# Designing a minibinder against a RelE/StbE family toxin

The target is a RelE/StbE family addiction module toxin from Bacilli.

Target sequence: MNEYRIEVSESAQNDLREIVRYIQTDLTSPGTAEHFLDGIEKMLEQLAFMPQKFQYVRDDYLASKEYRYTRYKSYLIFYTVDDNHHFVYIHRILNSSRQWEYLI

Starting binder sequence: SRELALFEGFFEEGERLRRLIREAMEELRSRSRSREREREREREREREIERALERFEESYEELESSGGASASLAAPIYRSIRRSYRAYALLAAQ

The predicted pose of the binder on its target:
């Protein structure tokens, strides 16, 4: 099995915590927060097996640095792939409505 | 739910440990003089970090045993913070 290791940046760790707290507290929907975590986990599993499945970001500079993204509901998962060391680096997990070009 | 509470607690312990490590590494990198007072502070920091690491390890074990999707997401976060601790331990040994 050609599985890549998933690595998560400190920023992406904070993104996850903030999204969960927002859904659980501000939207008062802990069941939705649990589904979000389940969905993110399954997306990361897909990246571990097929990290080059999704497209480069549509920003010239970030694409030149080989940043890729995938979507889960309204959230974008930004990542890069290190084929030499077999890992996927998750940079950010952000709502698609944000100006993410400046946050990555 | 219990899973969400364990997940939030894991982040809290991880952030506490990361903050302590960052502060200790700043102090170690700035040391250019050996003074007894500075060495005493470093030992006190080491004890704080060891206690925070123990709490972090316990929090991770508890979250992992819960079996939810958050346990799978916690693994790379755990590894990230363990790497920071290792870097600190190497620097502190100098």
């Amino acid at each position: 099995m050609n599985e890549y290791r998933i690595e998560v940046s400190e920023s992406a760790q904070n993104d996850l915590r903030e999204i969960v707290r927002y859904i659980q507290t501000d939207l008062t929907s802990p069941g939705t927060a649990e589904h979000f975590l389940d969905g993110i986990e399954k997306m990361l599993e897909q990246l571990a097996f097929m990290p080059q499945k999704f497209q480069y970001v549509r920003d010239d500079y970030l694409a030149s640095k080989e940043y890729r993204y995938t979507r889960y509901k309204s959230y974008l998962i930004f990542y890069t792939v290190d084929d030499n060391h077999h890992f996927v680096y998750i940079h950010r997990i952000l709502n698609s409505s944000r100006q993410w070009e400046y946050l990555i | 739910s219990r899973e969400l509470a364990l997940f939030e607690g894991f982040f809290e312990e991880g952030e506490r440990l990361r903050r302590l490590i960052r502060e200790a590494m700043e102090e170690l990198r700035s040391r250019s003089r050996s003074r007894e007072r500075e060495r005493e502070r470093e030992r006190e920091r080491e004890r704080e970090i060891e206690r925070a690491l123990e709490r972090f390890e316990e929090s991770y074990e508890e979250l992992e045993s819960s079996g939810g999707a958050s346990a799978s997401l916690a693994a790379p976060i755990y590894r990230s913070i363990r790497r920071s601790y290792r870097a600190y331990a190497l620097l502190a040994a100098q």

All structures and binding outcomes here are computed predictions, and none has been measured.

## Candidate 1: E12D/E15H

What happens when two glutamates in binder helix 1 become aspartate and histidine?

Prediction: E12D/E15H is expected to bind more weakly than its parent, the starting design. Neither can be placed reliably on the target, so contacts cannot explain the difference. The parent stays.

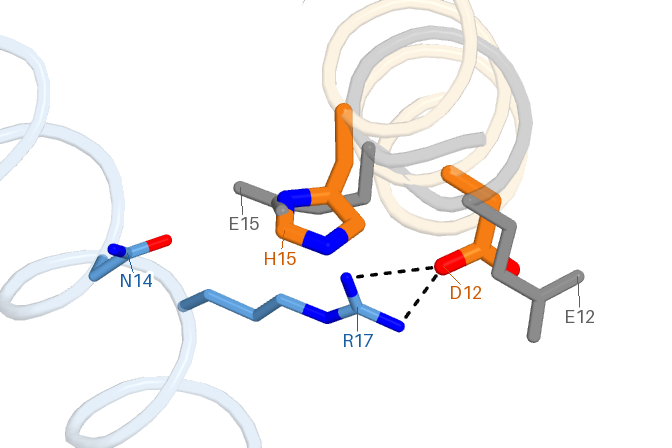
E12D and E15H are shown near target N14 and R17, with old side chains gray, new ones orange and target residues blue. Only one of the repeated predictions is pictured each time, with dashes for its possible hydrogen bonds; the discussion ignores those that don't recur across predictions.

## Candidate 2: A69R/P76I/I81S

How does the binder fare with arginine in a loop, and isoleucine and serine in helix 3?

Prediction: A69R/P76I/I81S comes out ahead and becomes the parent. A defined interface appears, with binder R69 against target H35 and D38, and binder I76 against the hydrophobic target residues I6 and L44. Binder S81 makes no lasting contact. Replacing proline may steady the helix while adding nonpolar surface, though no single substitution can take the credit.

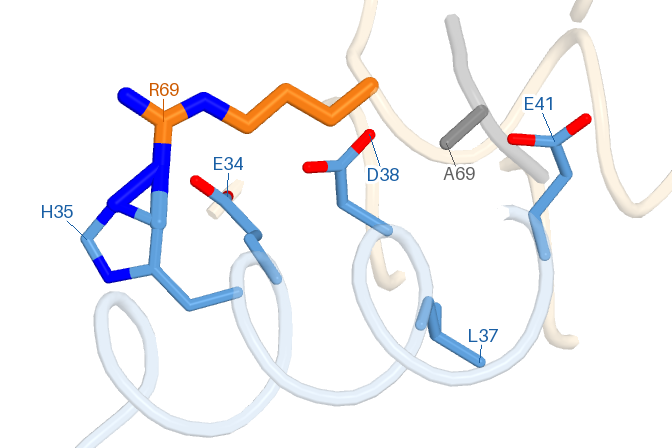
A69R is shown with target E34, H35, L37, D38 and E41.

## Candidate 3: F7I/F11D

What if two phenylalanines in helix 1 give way to isoleucine and aspartate?

Prediction: F7I/F11D falls far behind and is dropped. In the parent, binder F7 rests on target L37, and binder F11 lies along target Q13, N14 and R17. The candidate has no dependable placement, perhaps because smaller side chains, one of them charged, cannot replace that packing.

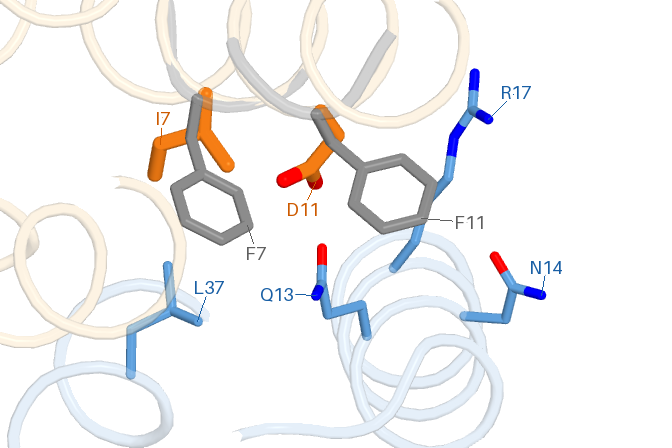
F7I and F11D are overlaid on the parent's pose beside target Q13, N14, R17 and L37.

## Candidate 4: G9V/I76L

What follows from valine at position 9 in helix 1 and leucine at 76 in helix 3?

Prediction: G9V/I76L is tolerated, finishing about level, and the parent stays. Binder position 9 has no persistent contact either way, while binder L76 meets target I6 and L44 as isoleucine does. Elsewhere, binder I77 gains packing against target V8, while binder E8 and R69 lose theirs against target R17 and H35, respectively.

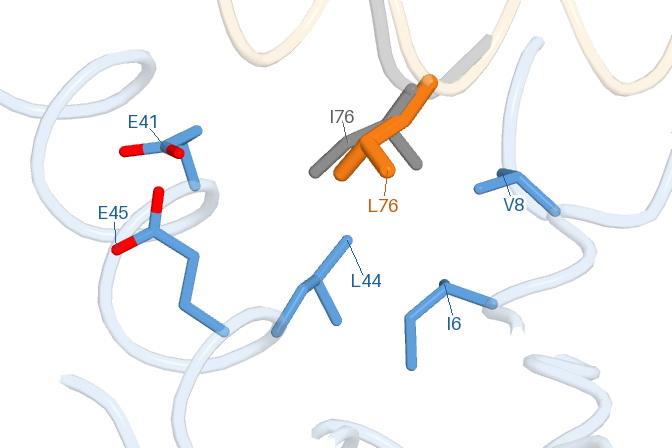
I76L is shown with target I6, V8, E41, L44 and E45.

## Candidate 5: L4K

How does lysine compare with leucine near the start of helix 1?

Prediction: L4K is expected to bind far more weakly and is discarded. Binder L4 nestles among target Q24, P30, A33 and E34, whereas the candidate finds no convincing position. Despite the acidic E34, this target patch seems to prefer a compact nonpolar side chain.

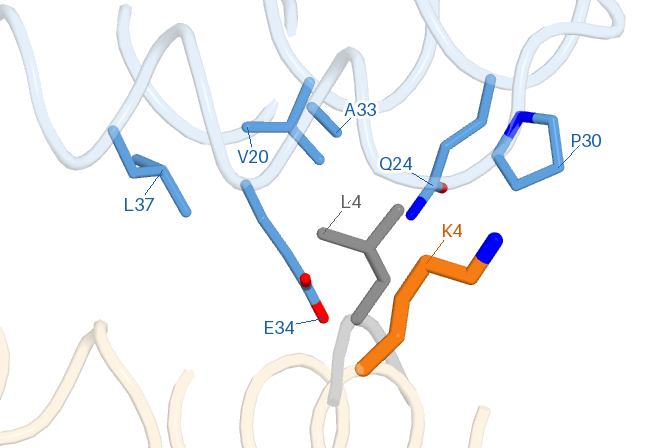
L4K is shown with target V20, Q24, P30, A33, E34 and L37.

## Candidate 6: R22K/L73F

What comes of exchanging one basic residue for another in helix 1, and leucine for phenylalanine in helix 3?

Prediction: R22K/L73F is severely damaging, so the parent stays. Binder R22 forms a salt bridge with target E10, and binder L73 fits against target L37, I40 and E41. After the substitutions, the binding mode is uncertain. The ring may be too bulky, or lysine may pair less well with the glutamate.

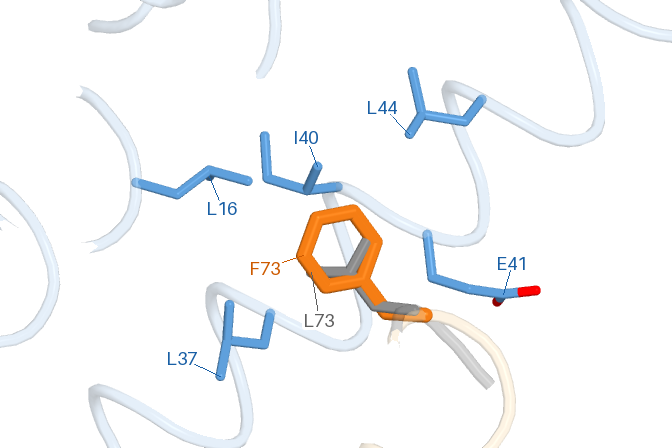
L73F is shown with target L16, L37, I40, E41 and L44.

## Candidate 7: E12Y/I76K/R83Y

What do tyrosines in helices 1 and 3 do alongside a lysine at position 76?

Prediction: E12Y/I76K/R83Y comes out behind and is not kept. No reliable complex emerges. Tyrosine cannot reproduce the salt bridges from binder E12 to target R17 or from binder R83 to target E7, and lysine puts a charge where isoleucine meets target I6 and L44. Any of these could contribute.

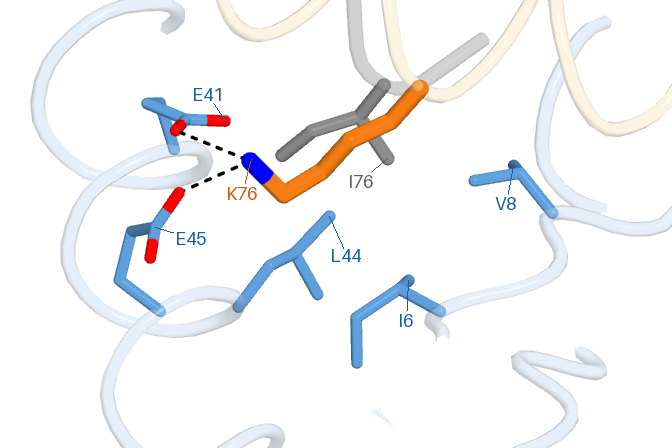
I76K is shown with target I6, V8, E41, L44 and E45.

## Candidate 8: F11L/E12D

What happens when neighbors in helix 1 both shrink but keep their chemical character?

Prediction: F11L/E12D is expected to bind much more tightly and becomes the parent. Binder L11 still touches target Q13 and R17, though not N14, and binder D12 keeps the salt bridge to target R17.

Nearby, binder L4 trades target P30 for V20, binder R18 gains a salt bridge to target E10, and binder E8 loses its bridge to target R17. The smaller pair may let the helix settle differently, but their separate contributions are unknown.

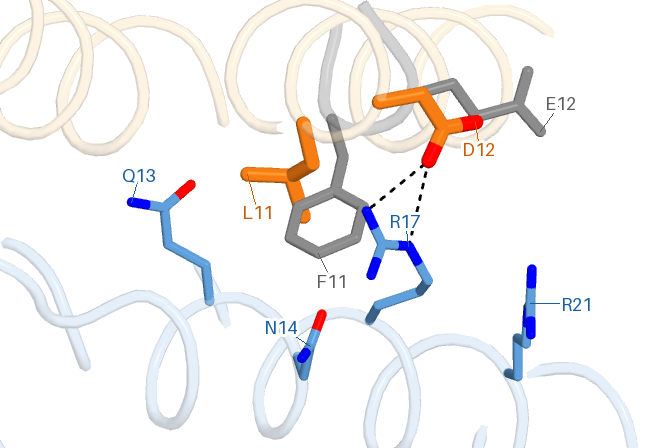
F11L and E12D are shown with target Q13, N14, R17 and R21.

## Candidate 9: L4E/E8D

How does helix 1 respond to a new acid at position 4 and a shorter one at 8?

Prediction: L4E/E8D lands far behind and is dropped. In the parent, binder L4 contacts target V20, Q24, A33 and E34, and binder E8 pairs with target R21. The candidate cannot be placed with confidence. Glutamate probably suits the partly nonpolar patch poorly, as lysine seems to, and aspartate may fall short of the arginine.

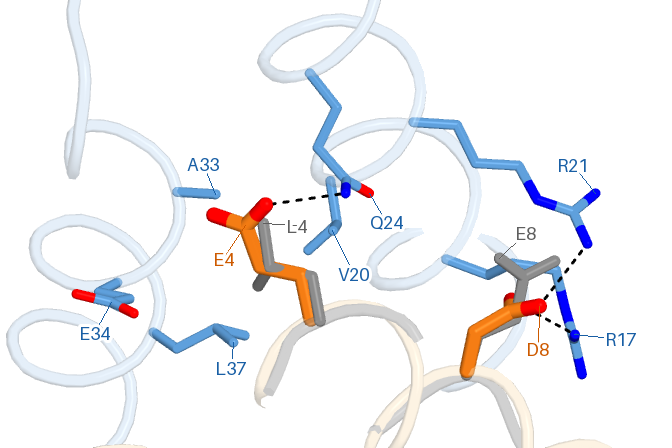
L4E and E8D are shown with target R17, V20, R21, Q24, A33 and E34.

## Candidate 10: S72R

What does arginine do in place of a serine early in helix 3?

Prediction: S72R is advantageous and is carried forward. Binder S72 simply touches target E41, whereas arginine also forms a salt bridge with it. That pairing plausibly outweighs the nearby positive charge of target K42. Binder S80 also gains a hydrogen bond to the backbone of target V8.

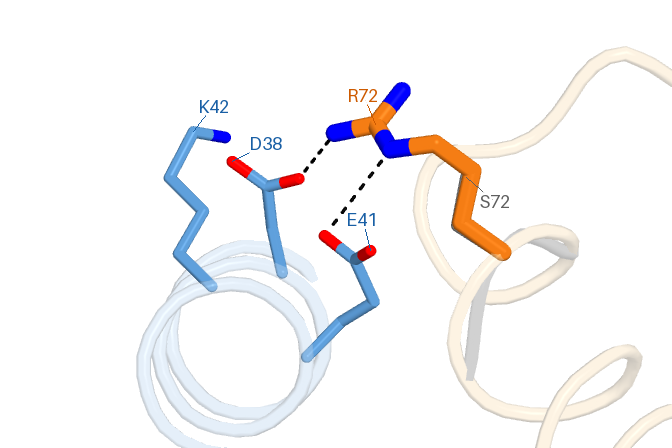
S72R is shown with target D38, E41 and K42.

## Candidate 11: L11A/E15S

What if two side chains a turn apart in helix 1 become alanine and serine?

Prediction: L11A/E15S is expected to bind more weakly, and the parent stays. Binder A11 only grazes target Q13 and R17. Binder position 15 exchanges its salt bridge to target R17 for hydrogen bonds with target Q13 and N14, and binder R18 loses its bridge to target E10. The new bonds apparently do not repay the lost packing and charge pairing.

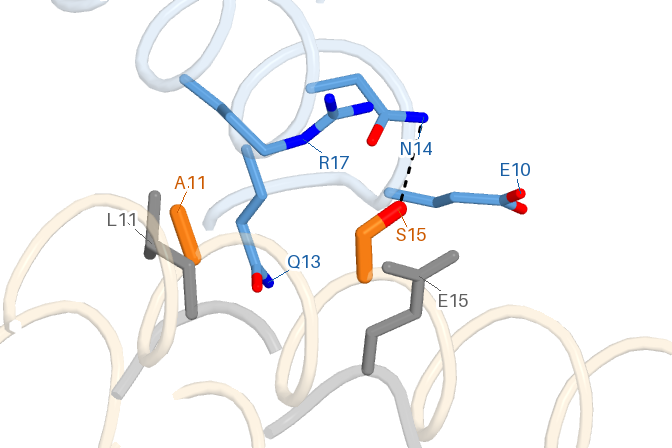
L11A and E15S are shown with target E10, Q13, N14 and R17.

## Candidate 12: L11E/D12W

What results when helix 1 carries an acid at position 11 and tryptophan at 12?

Prediction: L11E/D12W is heavily damaging and is discarded. It removes the binder leucine lying against target Q13 and R17 and the binder aspartate paired with that arginine, leaving no well-defined complex. The order of nonpolar and acidic residues along this face seems to matter.

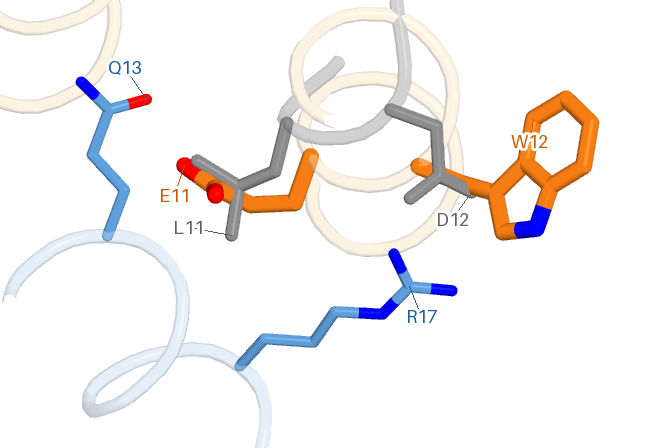
L11E and D12W are shown with target Q13 and R17.

## Candidate 13: R18N/R37S

How does the binder fare when arginines in helices 1 and 2 become neutral polar residues?

Prediction: R18N/R37S comes out ahead and becomes the parent. Binder N18 still touches target E10 but lacks arginine's salt bridge to it and hydrogen bond to target Q13. Binder position 37 has no stable contact before or after. Binder L11 gains a backbone hydrogen bond with target R17, while binder L4 loses target V20. These contacts do not readily explain the gain.

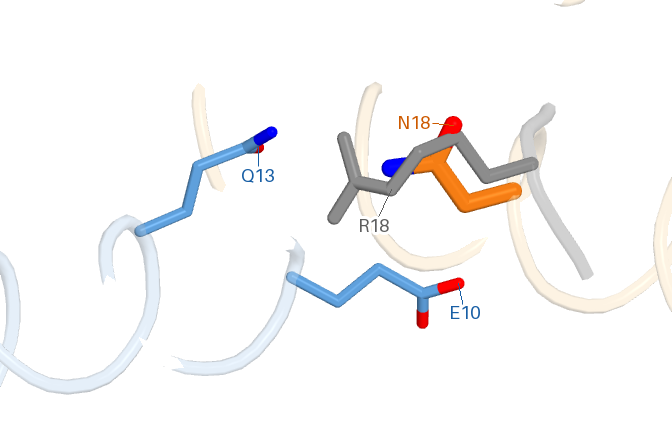
R18N is shown with target E10 and Q13.

## Candidate 14: S1H/L11F

What happens with histidine at the binder's N-terminus and phenylalanine back at position 11?

Prediction: S1H/L11F finishes about even, and the parent stays. Binder H1 keeps serine's hydrogen bond to target E34 and adds packing there and on target P30. Binder F11 reaches beyond target R17 to L16, V20 and L37. However, the salt bridges from binder E8 to target R21 and from binder E15 to target R17 disappear, so gains and losses may cancel.

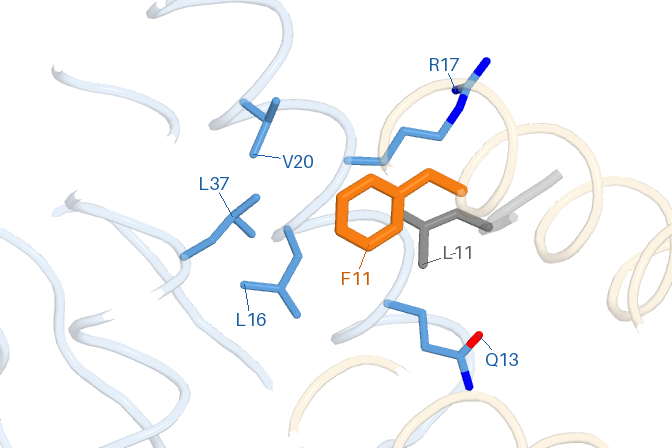
L11F is shown with target Q13, L16, R17, V20 and L37.

## Candidate 15: E36S

What is the effect of serine in place of a glutamate in helix 2?

Prediction: E36S leaves modelled binding essentially unchanged and is not adopted. Neither side chain consistently touches the target, which probably explains the indifference.

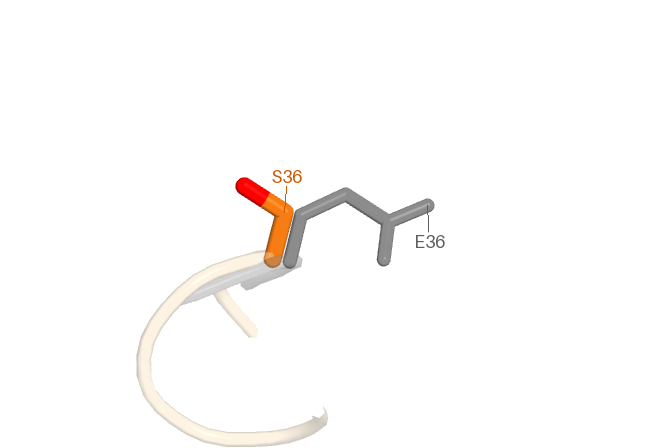
E36S is shown with no target residue near enough to draw.

## Candidate 16: L4Y/R83Q

What follows from tyrosine early in helix 1 and glutamine at position 83 in helix 3?

Prediction: L4Y/R83Q is expected to bind much more weakly and is dropped. Binder Y4 keeps leucine's partners, adds target V20 and L37, and hydrogen bonds to the backbone of target A33 and E34. Binder Q83, though, only brushes target R5 and E7, losing arginine's salt bridge to E7 and its hydrogen bond to the backbone of target I6. Binder S80 also loses its hydrogen bond to target E7. Losses along this target strand may dominate, although tyrosine could carry its own cost.

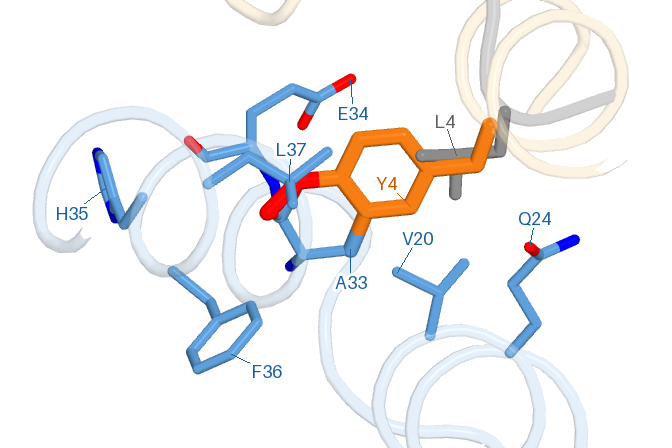
L4Y is shown with target V20, Q24, A33, E34 and L37.

## Candidate 17: S70A/L73E

How does helix 3 fare with alanine at position 70 and glutamate at 73?

Prediction: S70A/L73E trails by a wide margin, and the parent stays. Binder S70 touches target L37, and binder L73 sits among target L16, L37, I40 and E41. The candidate has no trustworthy placement, plausibly because it would bury a negative charge among nonpolar residues and beside another acid.

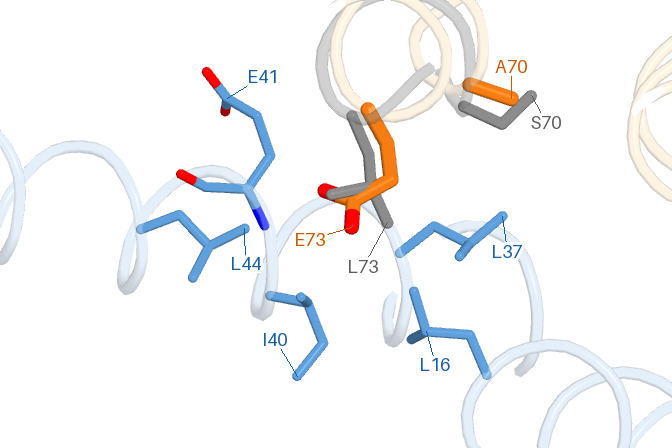
S70A and L73E are shown with target L16, L37, I40, E41 and L44.

## The resulting design

Candidate 13 is the best overall, carrying F11L/E12D/R18N/R37S/A69R/S72R/P76I/I81S. It is predicted to bind far more tightly than the starting design, with a confidently modelled interface.

Final binder sequence: SRELALFEGFLDEGERLNRLIREAMEELRSRSRSRESEREREREREREIERALERFEESYEELESSGGRSARLAAIIYRSSRRSYRAYALLAAQ

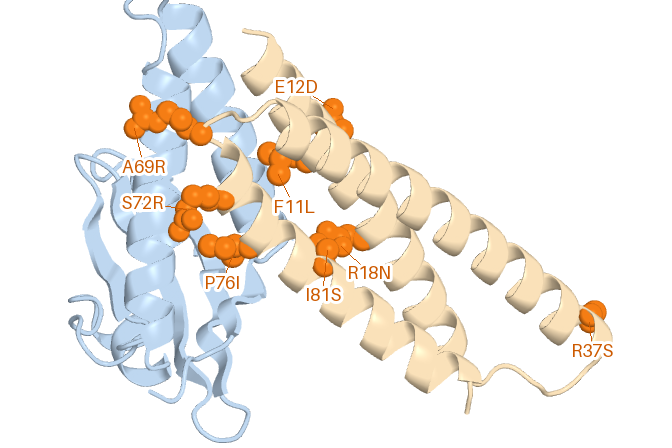
The whole complex shows the target in pale blue, the binder in pale orange and side chains that differ from the start as orange spheres.

## What this target wants from a binder

The predictions favor nonpolar packing from helices 1 and 3. Binder L4 sits by target A33, binder F7 on target L37, binder L73 among target L16, L37 and I40, and binder I76 on target I6 and L44. Position 76 appears to accept isoleucine or leucine, and position 11 leucine or phenylalanine.

Around this packing, they favor complementary charges. Acids at binder positions 8, 12 and 15 face target R17 and R21. Arginines at binder positions 22, 69, 72 and 83 pair with target E10, D38, E41 and E7, respectively, with the most direct evidence for position 72.

The predictions argue against charges at binder positions 4, 11, 73 and 76, aromatic rings at 4, 12 and 73, alanine at 11, and replacing binder R83. Of these, only L4K is tested alone, so the rest are inferences from combined substitutions.